Scientist: The surface to cover is one long helix near the end of the target's chain, plus the strand that opens the chain. The target is a Bet v I/Major latex protein domain-containing protein from Solanaceae, and the binder is a 76-residue minibinder.

Target sequence: MKGTISDEIEVNVPANVAWELYGTLHLSRFIVQELPTLLNKVDVIEGDGSTGTVLKITFPEGTPGIPYFKERFNIVDNEKRYKQSQVIEGGYVDLGYTFYGIRFEVNEKDENSCITKFTINYEVEDVKLASHAFTMFEPLQTVIRSAKTYLTNKTYI
Starting binder sequence: GEERREIVEALKEQIREIFESNGSSPEELERFERQFEKVADKLSDEDLEEFAAIFSRGLASMKDSPTIRLEFELDD

What holds the two together?

Colleague: Two binder elements do most of the work. Its third helix lies against the target's long helix: Phe51 meets Lys128, Ala130 and Ser131, Ile54 meets Ser131 and His132, and Phe55 and Met62 meet Phe134. Its strand, residues 69 to 73, pairs backbone to backbone with the target's Lys2, Thr4 and Ser6. Between them, a loop places Ser65 and Thr67 by the target's Asp7. Val39 and Leu74 both rest on the target's Met1 and Val127.

These structures, and every gain or loss in binding discussed here, are a model's calculations; nothing has been measured. A variant predicted to beat the parent sequence replaces it; otherwise the parent stays.

Scientist: Take isoleucine 54 to phenylalanine, in the third helix, with threonine 67 to valine, in the loop before the strand. How does that pair do?

Colleague: It comes out far behind in the prediction. Phe54 keeps Ser131 and His132 and adds the target's Thr135. Val67 still touches Glu8 but loses Thr67's hydrogen bonds to Asp7 and to the backbone of Glu8. Valine has no hydroxyl to replace them, which may be part of the cost, though the edits are not separated.

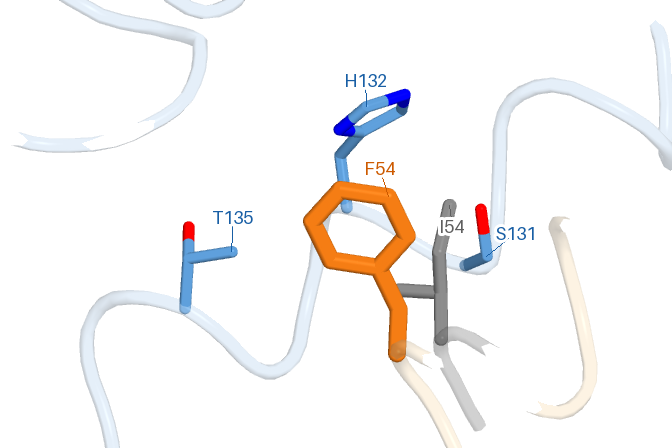
Isoleucine 54 to phenylalanine, with the old side chain in gray, the new one in orange and the target's Ser131, His132 and Thr135 in blue. Throughout, dashed lines are the polar contacts of just the one model drawn; only those that persist from model to model count as bonds in the text.

Scientist: Now isoleucine 54 to methionine, serine 65 to aspartate in the loop, and phenylalanine 72 to glutamine in the strand?

Colleague: Far behind again, by the model's reckoning. In the parent sequence Ser65 hydrogen-bonds to the target's Asp7 and Phe72 rests on Met1. The variant has no reliably placed complex, so its new contacts can't be read. One plausible problem is charge: Asp65 would put a second acid near Asp7.

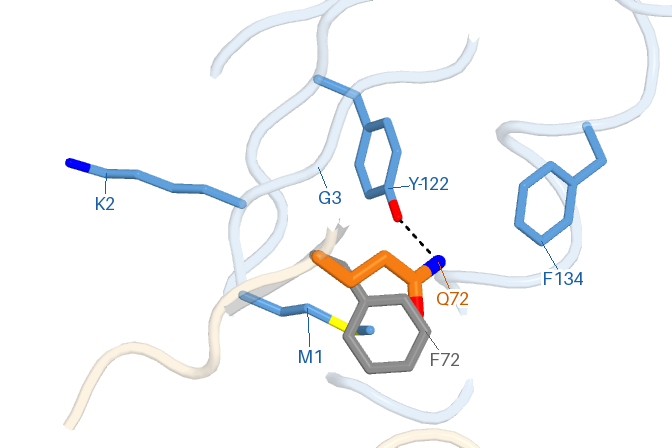
Phenylalanine 72 to glutamine, near the target's Met1, Lys2, Gly3, Tyr122 and Phe134.

Scientist: Glycine 58 to serine, in the third helix, and leucine 70 to phenylalanine, in the strand?

Colleague: This variant comes out ahead in the prediction, and both edits pass into the new parent sequence. Gly58 and Leu70 make only faint contact in the start. Ser58 now rests on the target's Phe134, and Phe70 on Ile5 and Phe134. Phe72 also reaches Phe134, and Asp75's side chain hydrogen-bonds to the backbone of Met1, while Phe51 loses Lys128. Added greasy, aromatic surface beside Phe134 is a likely reason, but the edits' shares are unknown.

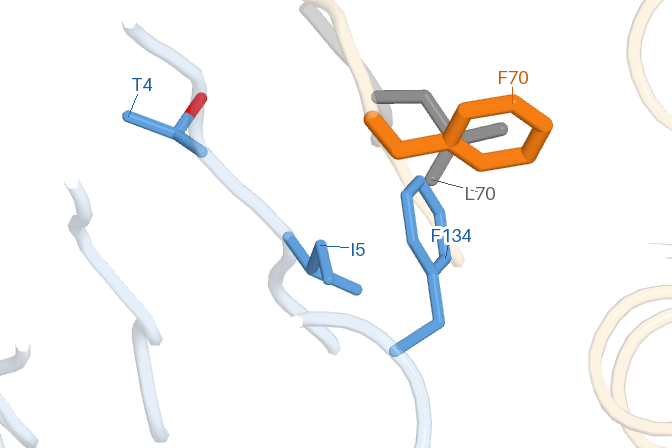
Leucine 70 to phenylalanine, beside the target's Thr4, Ile5 and Phe134.

Scientist: On that parent, three edits in the third helix: phenylalanine 51 to threonine, serine 61 to tyrosine, methionine 62 to tryptophan?

Colleague: The predicted binding falls far behind. Thr51 gives up most of Phe51's hold on Ala130 and Ser131. Tyr61 keeps Glu138 and adds a hydrogen bond to it, and Trp62 keeps Phe134 and Phe137, but Phe72 loses Phe134. The smaller, more polar threonine probably hurts, since the other two edits keep their direct contacts.

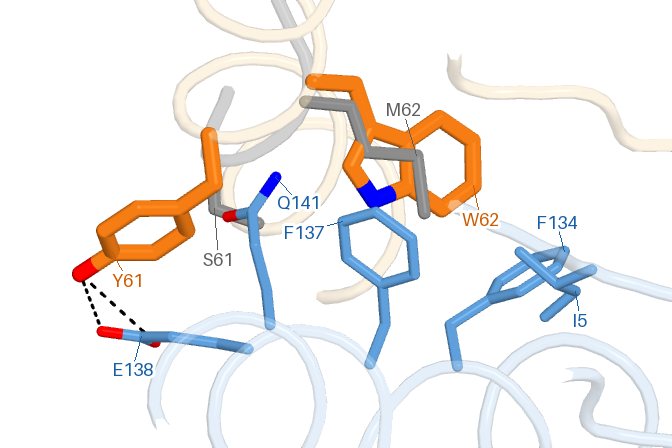
Methionine 62 to tryptophan and serine 61 to tyrosine, near the target's Ile5, Phe134, Phe137, Glu138 and Gln141.

Scientist: Glutamate 73 to glutamine, at the end of the strand, and aspartate 75 to glycine, in the tail?

Colleague: The prediction puts it level with the parent sequence, which stays. Gln73 keeps the backbone pairing with the target's Lys2. Gly75 has no side chain to hydrogen-bond to the backbone of Met1, and only grazes that residue. That bond apparently counts for little, unless the other edit hides its loss.

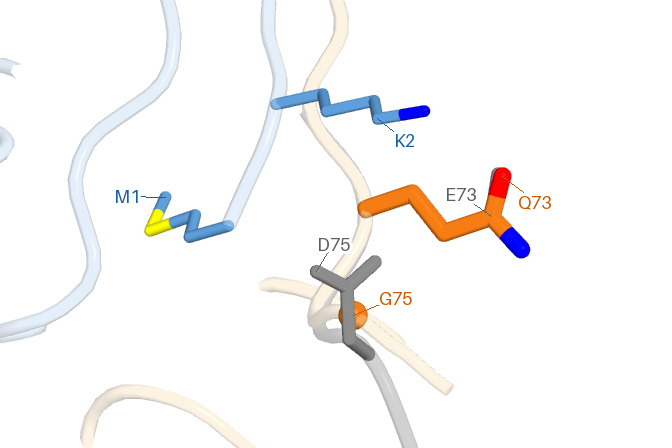
Glutamate 73 to glutamine and aspartate 75 to glycine, next to the target's Met1 and Lys2.

Scientist: Valine 39 to arginine in the second helix, serine 65 to glutamate, and isoleucine 68 to aspartate, the last two in the loop?

Colleague: It lands far behind in the prediction, with no trustworthy arrangement at the interface. The parent sequence has Val39 on the target's Met1 and Val127, Ser65 hydrogen-bonded to Asp7, and Ile68 against Asp7 and Phe137, with its backbone also bonded to Asp7. Two new acids close to Asp7 would be expected to repel it.

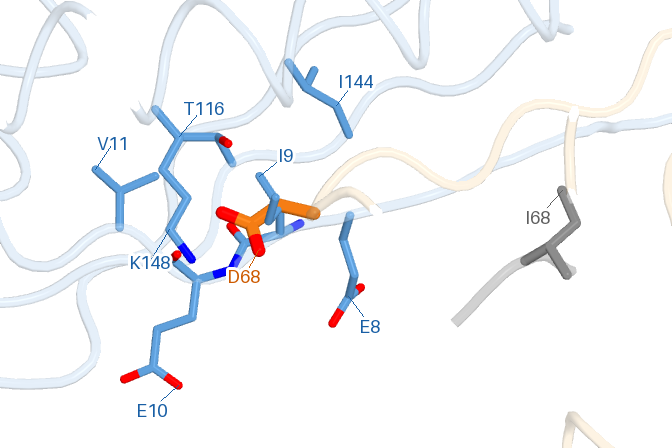
Isoleucine 68 to aspartate, with the variant laid onto the earlier design's pose, near the target's Glu8, Ile9, Glu10 and Ile144.

Scientist: Arginine 69 to aspartate and phenylalanine 72 to tyrosine, both in the strand, with leucine 74 to isoleucine just after it?

Colleague: Far behind, as modelled. Asp69 keeps the backbone pairing with the target's Ser6 and even adds a backbone hydrogen bond. Tyr72 holds Met1 but loses Phe134, and Ile74 holds Met1 but loses Val127. Phe70 also loses Phe134, and two hydrogen bonds go, from residue 68's backbone to Asp7 and from Asp75 to Met1. Swapping a positive charge for a negative one near the target's Asp7 and Glu8 may contribute.

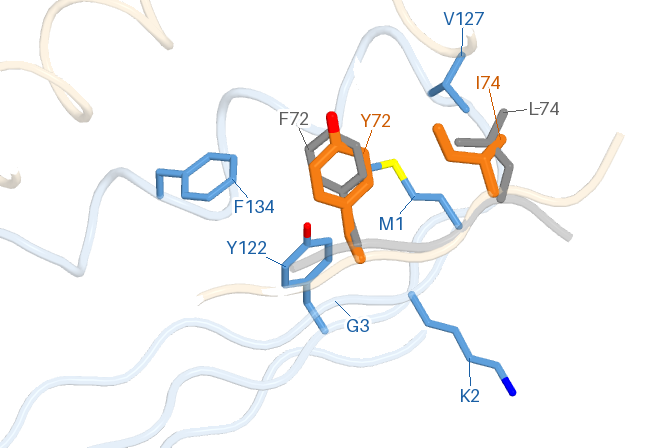
Phenylalanine 72 to tyrosine and leucine 74 to isoleucine, near the target's Met1, Tyr122, Val127 and Phe134.

Scientist: Serine 61 to histidine, threonine 67 to lysine, and leucine 74 to glutamate?

Colleague: This one trails the parent sequence plainly in the prediction. His61 gains the target's Phe137 and a hydrogen bond to Glu138. Lys67, though, loses both of Thr67's hydrogen bonds, to Asp7 and the backbone of Glu8, and Glu74 all but gives up Met1 and Val127. New contacts from Phe51 to Lys128, Ser65 to Gln141 and Glu73 to Lys2 don't make up for it. A charged glutamate is a poor match for greasy Met1 and Val127, a likely part of the loss.

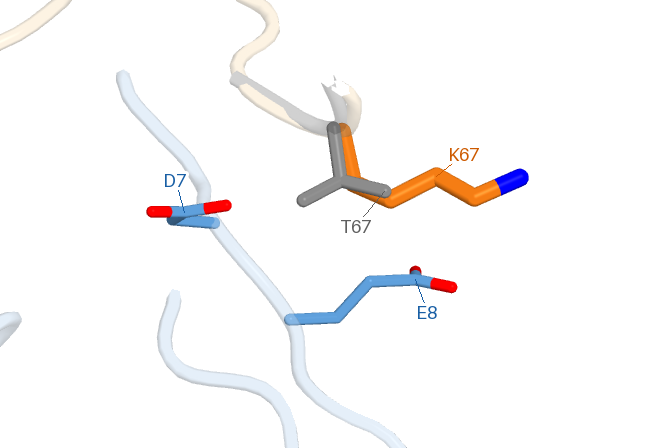
Threonine 67 to lysine, beside the target's Asp7 and Glu8.

Scientist: Phenylalanine 72 to isoleucine, with aspartate 75 to alanine?

Colleague: Behind in the prediction. Ile72 still rests on the target's Met1 but no longer reaches Phe134, and Ala75 loses the hydrogen bond to Met1's backbone. Glycine at 75 comes out level in its own pairing, so suspicion falls on residue 72, where isoleucine lacks an aromatic ring. That is not proof.

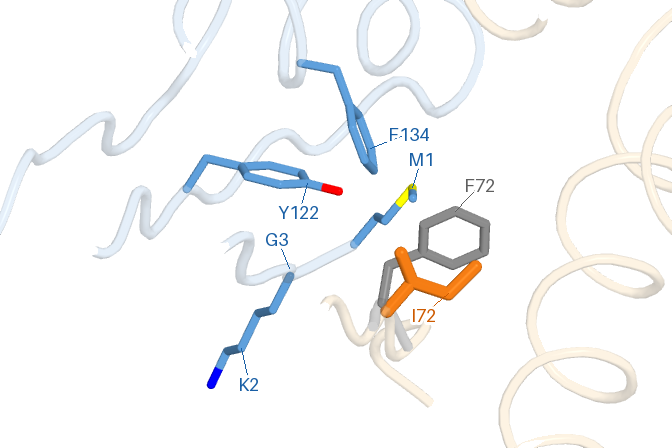
Phenylalanine 72 to isoleucine, near the target's Met1, Lys2, Gly3, Tyr122 and Phe134.

Scientist: Isoleucine 68 to phenylalanine and aspartate 75 to phenylalanine?

Colleague: Far behind in the model's ranking, despite many new contacts. Phe68 keeps the target's Phe137 and its backbone bond to Asp7, and adds Ile5. Phe75 settles on Met1, Lys2 and Glu123. Ser61 gains Phe137 and a backbone bond to Gln141, and Asp64 a salt bridge with Arg145. Against that, Phe72 loses Phe134 and Leu74 loses Val127. Two bulky rings may disturb neighbors that already fit.

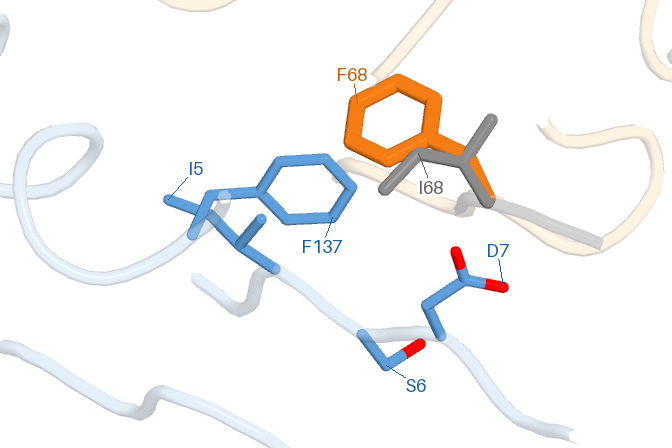
Isoleucine 68 to phenylalanine, near the target's Ile5, Ser6, Asp7 and Phe137.

Scientist: Aspartate 64 to isoleucine, at the end of the third helix, and arginine 69 to serine?

Colleague: It comes out behind in the prediction. Residue 64 only grazes the target's Arg145 before and after, and Ser69 keeps the backbone pairing with Ser6. Phe51 gains Lys128, and Lys63 gains Arg145 and a backbone bond to Gln141, but Phe72 loses Phe134 and Asp75 its bond to Met1. Losing arginine's positive charge near Asp7 and Glu8 could matter, though no direct contact shows it.

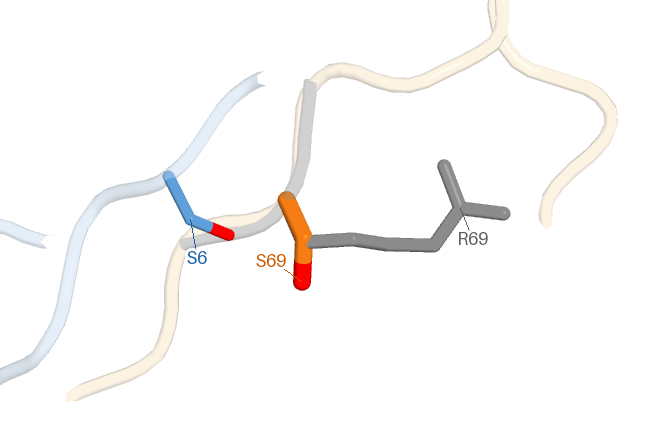
Arginine 69 to serine, beside the target's Ser6.

Scientist: Isoleucine 54 to alanine, aspartate 64 to isoleucine, and phenylalanine 70 to leucine?

Colleague: Far behind, on the computed ranking. Ala54 loses His132 and only grazes Ser131, while Ile64 no longer touches the target steadily. Leu70 keeps both Ile5 and Phe134. Lys63 gains a salt bridge with Glu138 and a backbone bond to Gln141, and Phe51 gains Lys128. Residue 68's backbone bond to Asp7 is lost, as are Phe72's contact with Phe134 and Leu74's with Val127. Alanine is probably too small to cover what Ile54 covers.

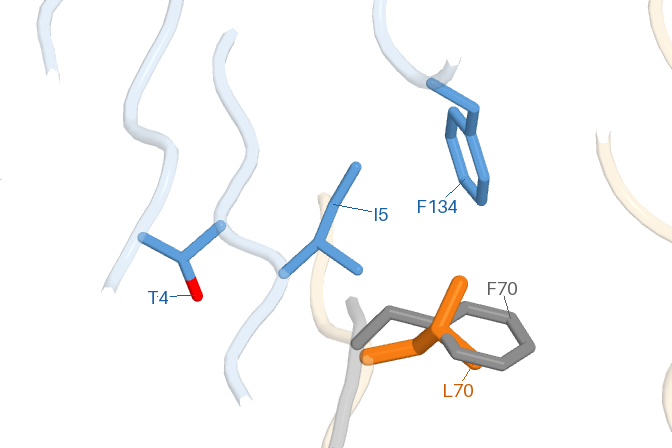
Phenylalanine 70 to leucine, near the target's Thr4, Ile5 and Phe134.

Scientist: Valine 39 to phenylalanine, isoleucine 54 to asparagine, and phenylalanine 72 to histidine?

Colleague: The prediction has it far behind, and the model can't place the binder dependably. All three parent side chains are greasy: Val39 sits on the target's Met1 and Val127, Ile54 on Ser131 and His132, Phe72 on Met1 and Phe134. Two of the replacements are polar, which may weaken that contact.

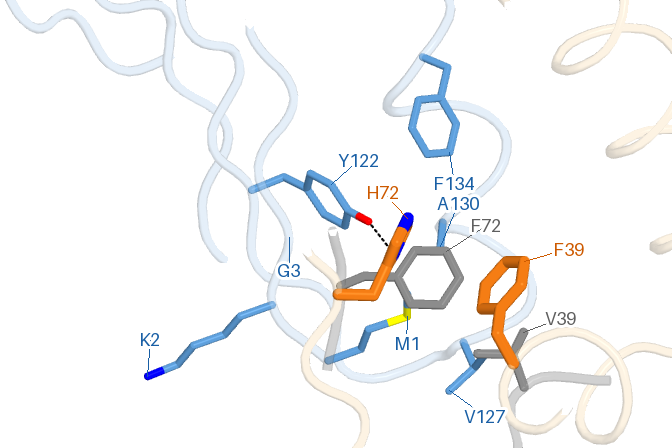
Phenylalanine 72 to histidine and valine 39 to phenylalanine, near the target's Met1, Tyr122, Val127, Ala130 and Phe134.

Scientist: Phenylalanine 55 to leucine and serine 61 to valine in the third helix, with isoleucine 68 to valine in the loop?

Colleague: It comes out ahead in the prediction, so all three edits join the parent sequence. Leu55 still rests on the target's Phe134. Val61 keeps Glu138 and adds Phe137. Val68 keeps Phe137 and its backbone bond to Asp7, though its side chain leaves Asp7. Phe51 regains Lys128, while Phe72 loses Phe134 and Asp75 its bond to Met1. Greasy Val61 against Phe137 is a reasonable explanation, but nothing isolates it.

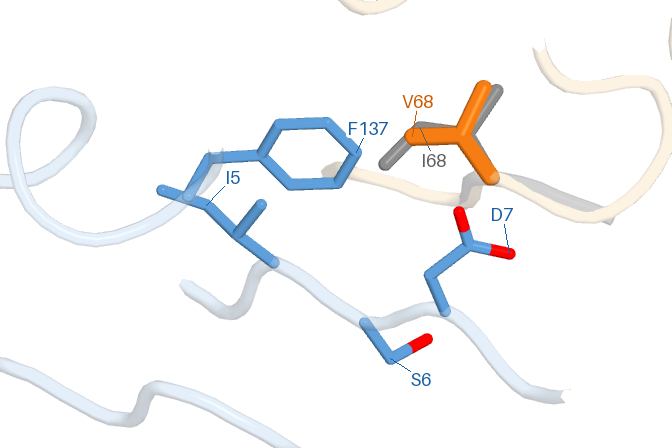
Isoleucine 68 to valine, near the target's Ile5, Ser6, Asp7 and Phe137.

Scientist: On this newer parent, serine 58 to phenylalanine, glutamate 73 to aspartate, and aspartate 75 to tryptophan?

Colleague: Far behind in the prediction. Ser58 both touches the target's Phe134 and hydrogen-bonds to its backbone; Phe58 keeps only the touch. Asp73 holds the pairing with Lys2, and Trp75 finds no steady contact. Val68 gains Asp7, but Val39 loses Met1, and Phe51 loses Lys128 and Ala130. A large ring in place of small Ser58 may push the helix contacts out of register.

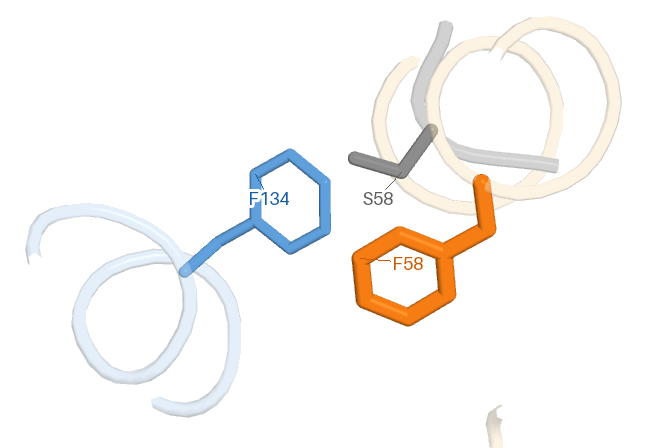
Serine 58 to phenylalanine, with the old binder laid onto the new pose, beside the target's Phe134.

Scientist: Phenylalanine 51 to tryptophan, arginine 69 to aspartate, and aspartate 75 to asparagine?

Colleague: Predicted binding comes out behind. Trp51 keeps the target's Lys128 and Ser131 but loses Ala130. Asp69 keeps its pairing with Ser6, and Asn75 merely grazes Met1 and Lys2. As before, a negative charge at 69 near Asp7 and Glu8 is a suspect, alongside the bulkier ring at 51.

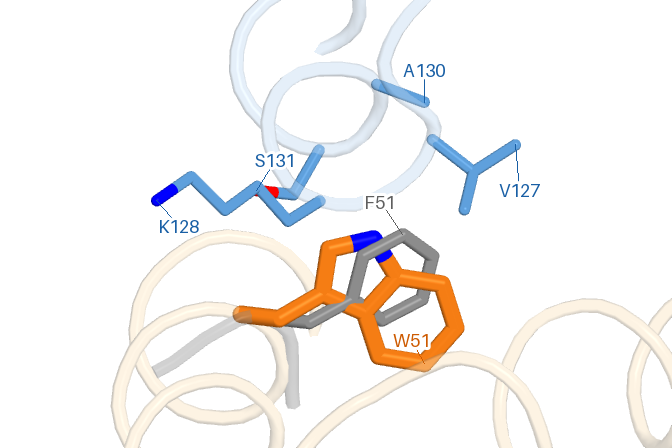
Phenylalanine 51 to tryptophan, near the target's Val127, Lys128, Ala130 and Ser131.

Scientist: Methionine 62 to leucine, threonine 67 to tyrosine, and glutamate 71 to histidine in the strand?

Colleague: Behind once more in the prediction. Leu62 keeps the target's Phe134 and Phe137, and His71 keeps its backbone pairing with Thr4. Tyr67 holds Glu8 but loses both hydrogen bonds that Thr67 makes, and Ser58 loses its bond to Phe134's backbone. Tyrosine has a hydroxyl too, but its bulk probably keeps it from standing in for threonine.

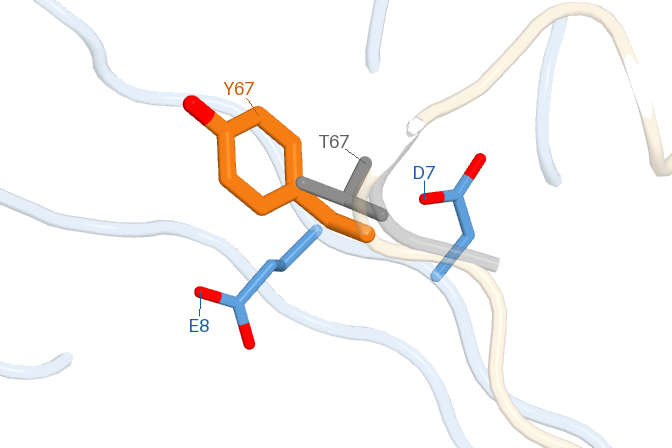
Threonine 67 to tyrosine, beside the target's Asp7 and Glu8.

Scientist: Valine 39 to isoleucine, with methionine 62 to alanine?

Colleague: The model places it behind. Ile39 keeps both the target's Met1 and Val127. Ala62 holds Phe137 but loses Phe134, and Asp75's regained bond to Met1's backbone doesn't compensate. The small alanine is the likelier culprit, since it is the edit that loses a contact.

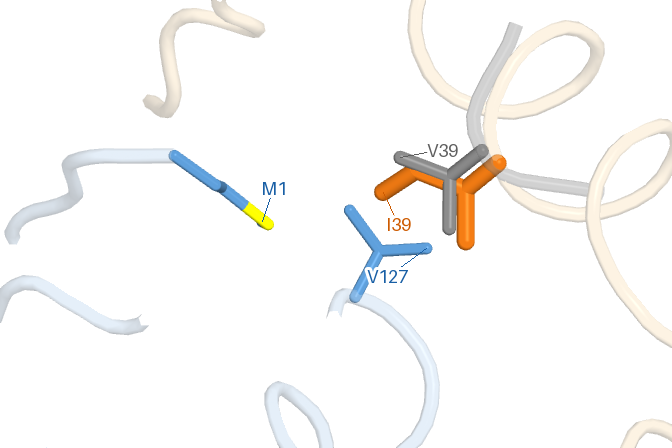
Valine 39 to isoleucine, beside the target's Met1 and Val127.

Scientist: Which sequence stands at the end, and what does this target want from a binder?

Colleague: The best is the parent carrying Leu55, Ser58, Val61, Val68 and Phe70, predicted to come out far ahead of the start.

Final binder sequence: GEERREIVEALKEQIREIFESNGSSPEELERFERQFEKVADKLSDEDLEEFAAILSRSLAVMKDSPTVRFEFELDD

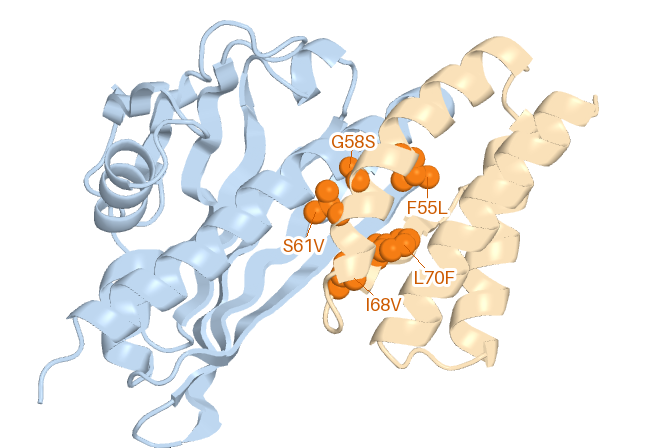
The whole final complex, with the target in pale blue, the binder in pale orange and the side chains that differ from the start as orange spheres.

As for lessons, the predictions favor a greasy helix face against the target's long helix. Phe51, Ile54 and Met62 are best left alone: every replacement tried there trails, always alongside other edits. Near Phe134 and Phe137, Leu55, small Ser58 and Val61 belong to variants that come out ahead, while phenylalanine at 58 sits in one that falls far behind.

In the loop, Thr67 is the clearest case for a small hydroxyl side chain: valine, lysine and tyrosine each lose its bonds to Asp7 and Glu8, and each variant trails. Position 68 seems to suit a modest greasy residue. Acids at 65 or 68, so close to Asp7, are best avoided.

Along the strand, backbone pairing survives in every variant with a readable pose, so pairing alone does not secure a good prediction. Phenylalanine looks best at 72, and is favored at 70 with less certainty. Arg69 is worth keeping, as aspartate and serine there both appear only in trailing variants. Val39 and Leu74 should stay greasy to meet Met1 and Val127. Residue 75 seems forgiving of glycine, but large rings there bring no predicted benefit.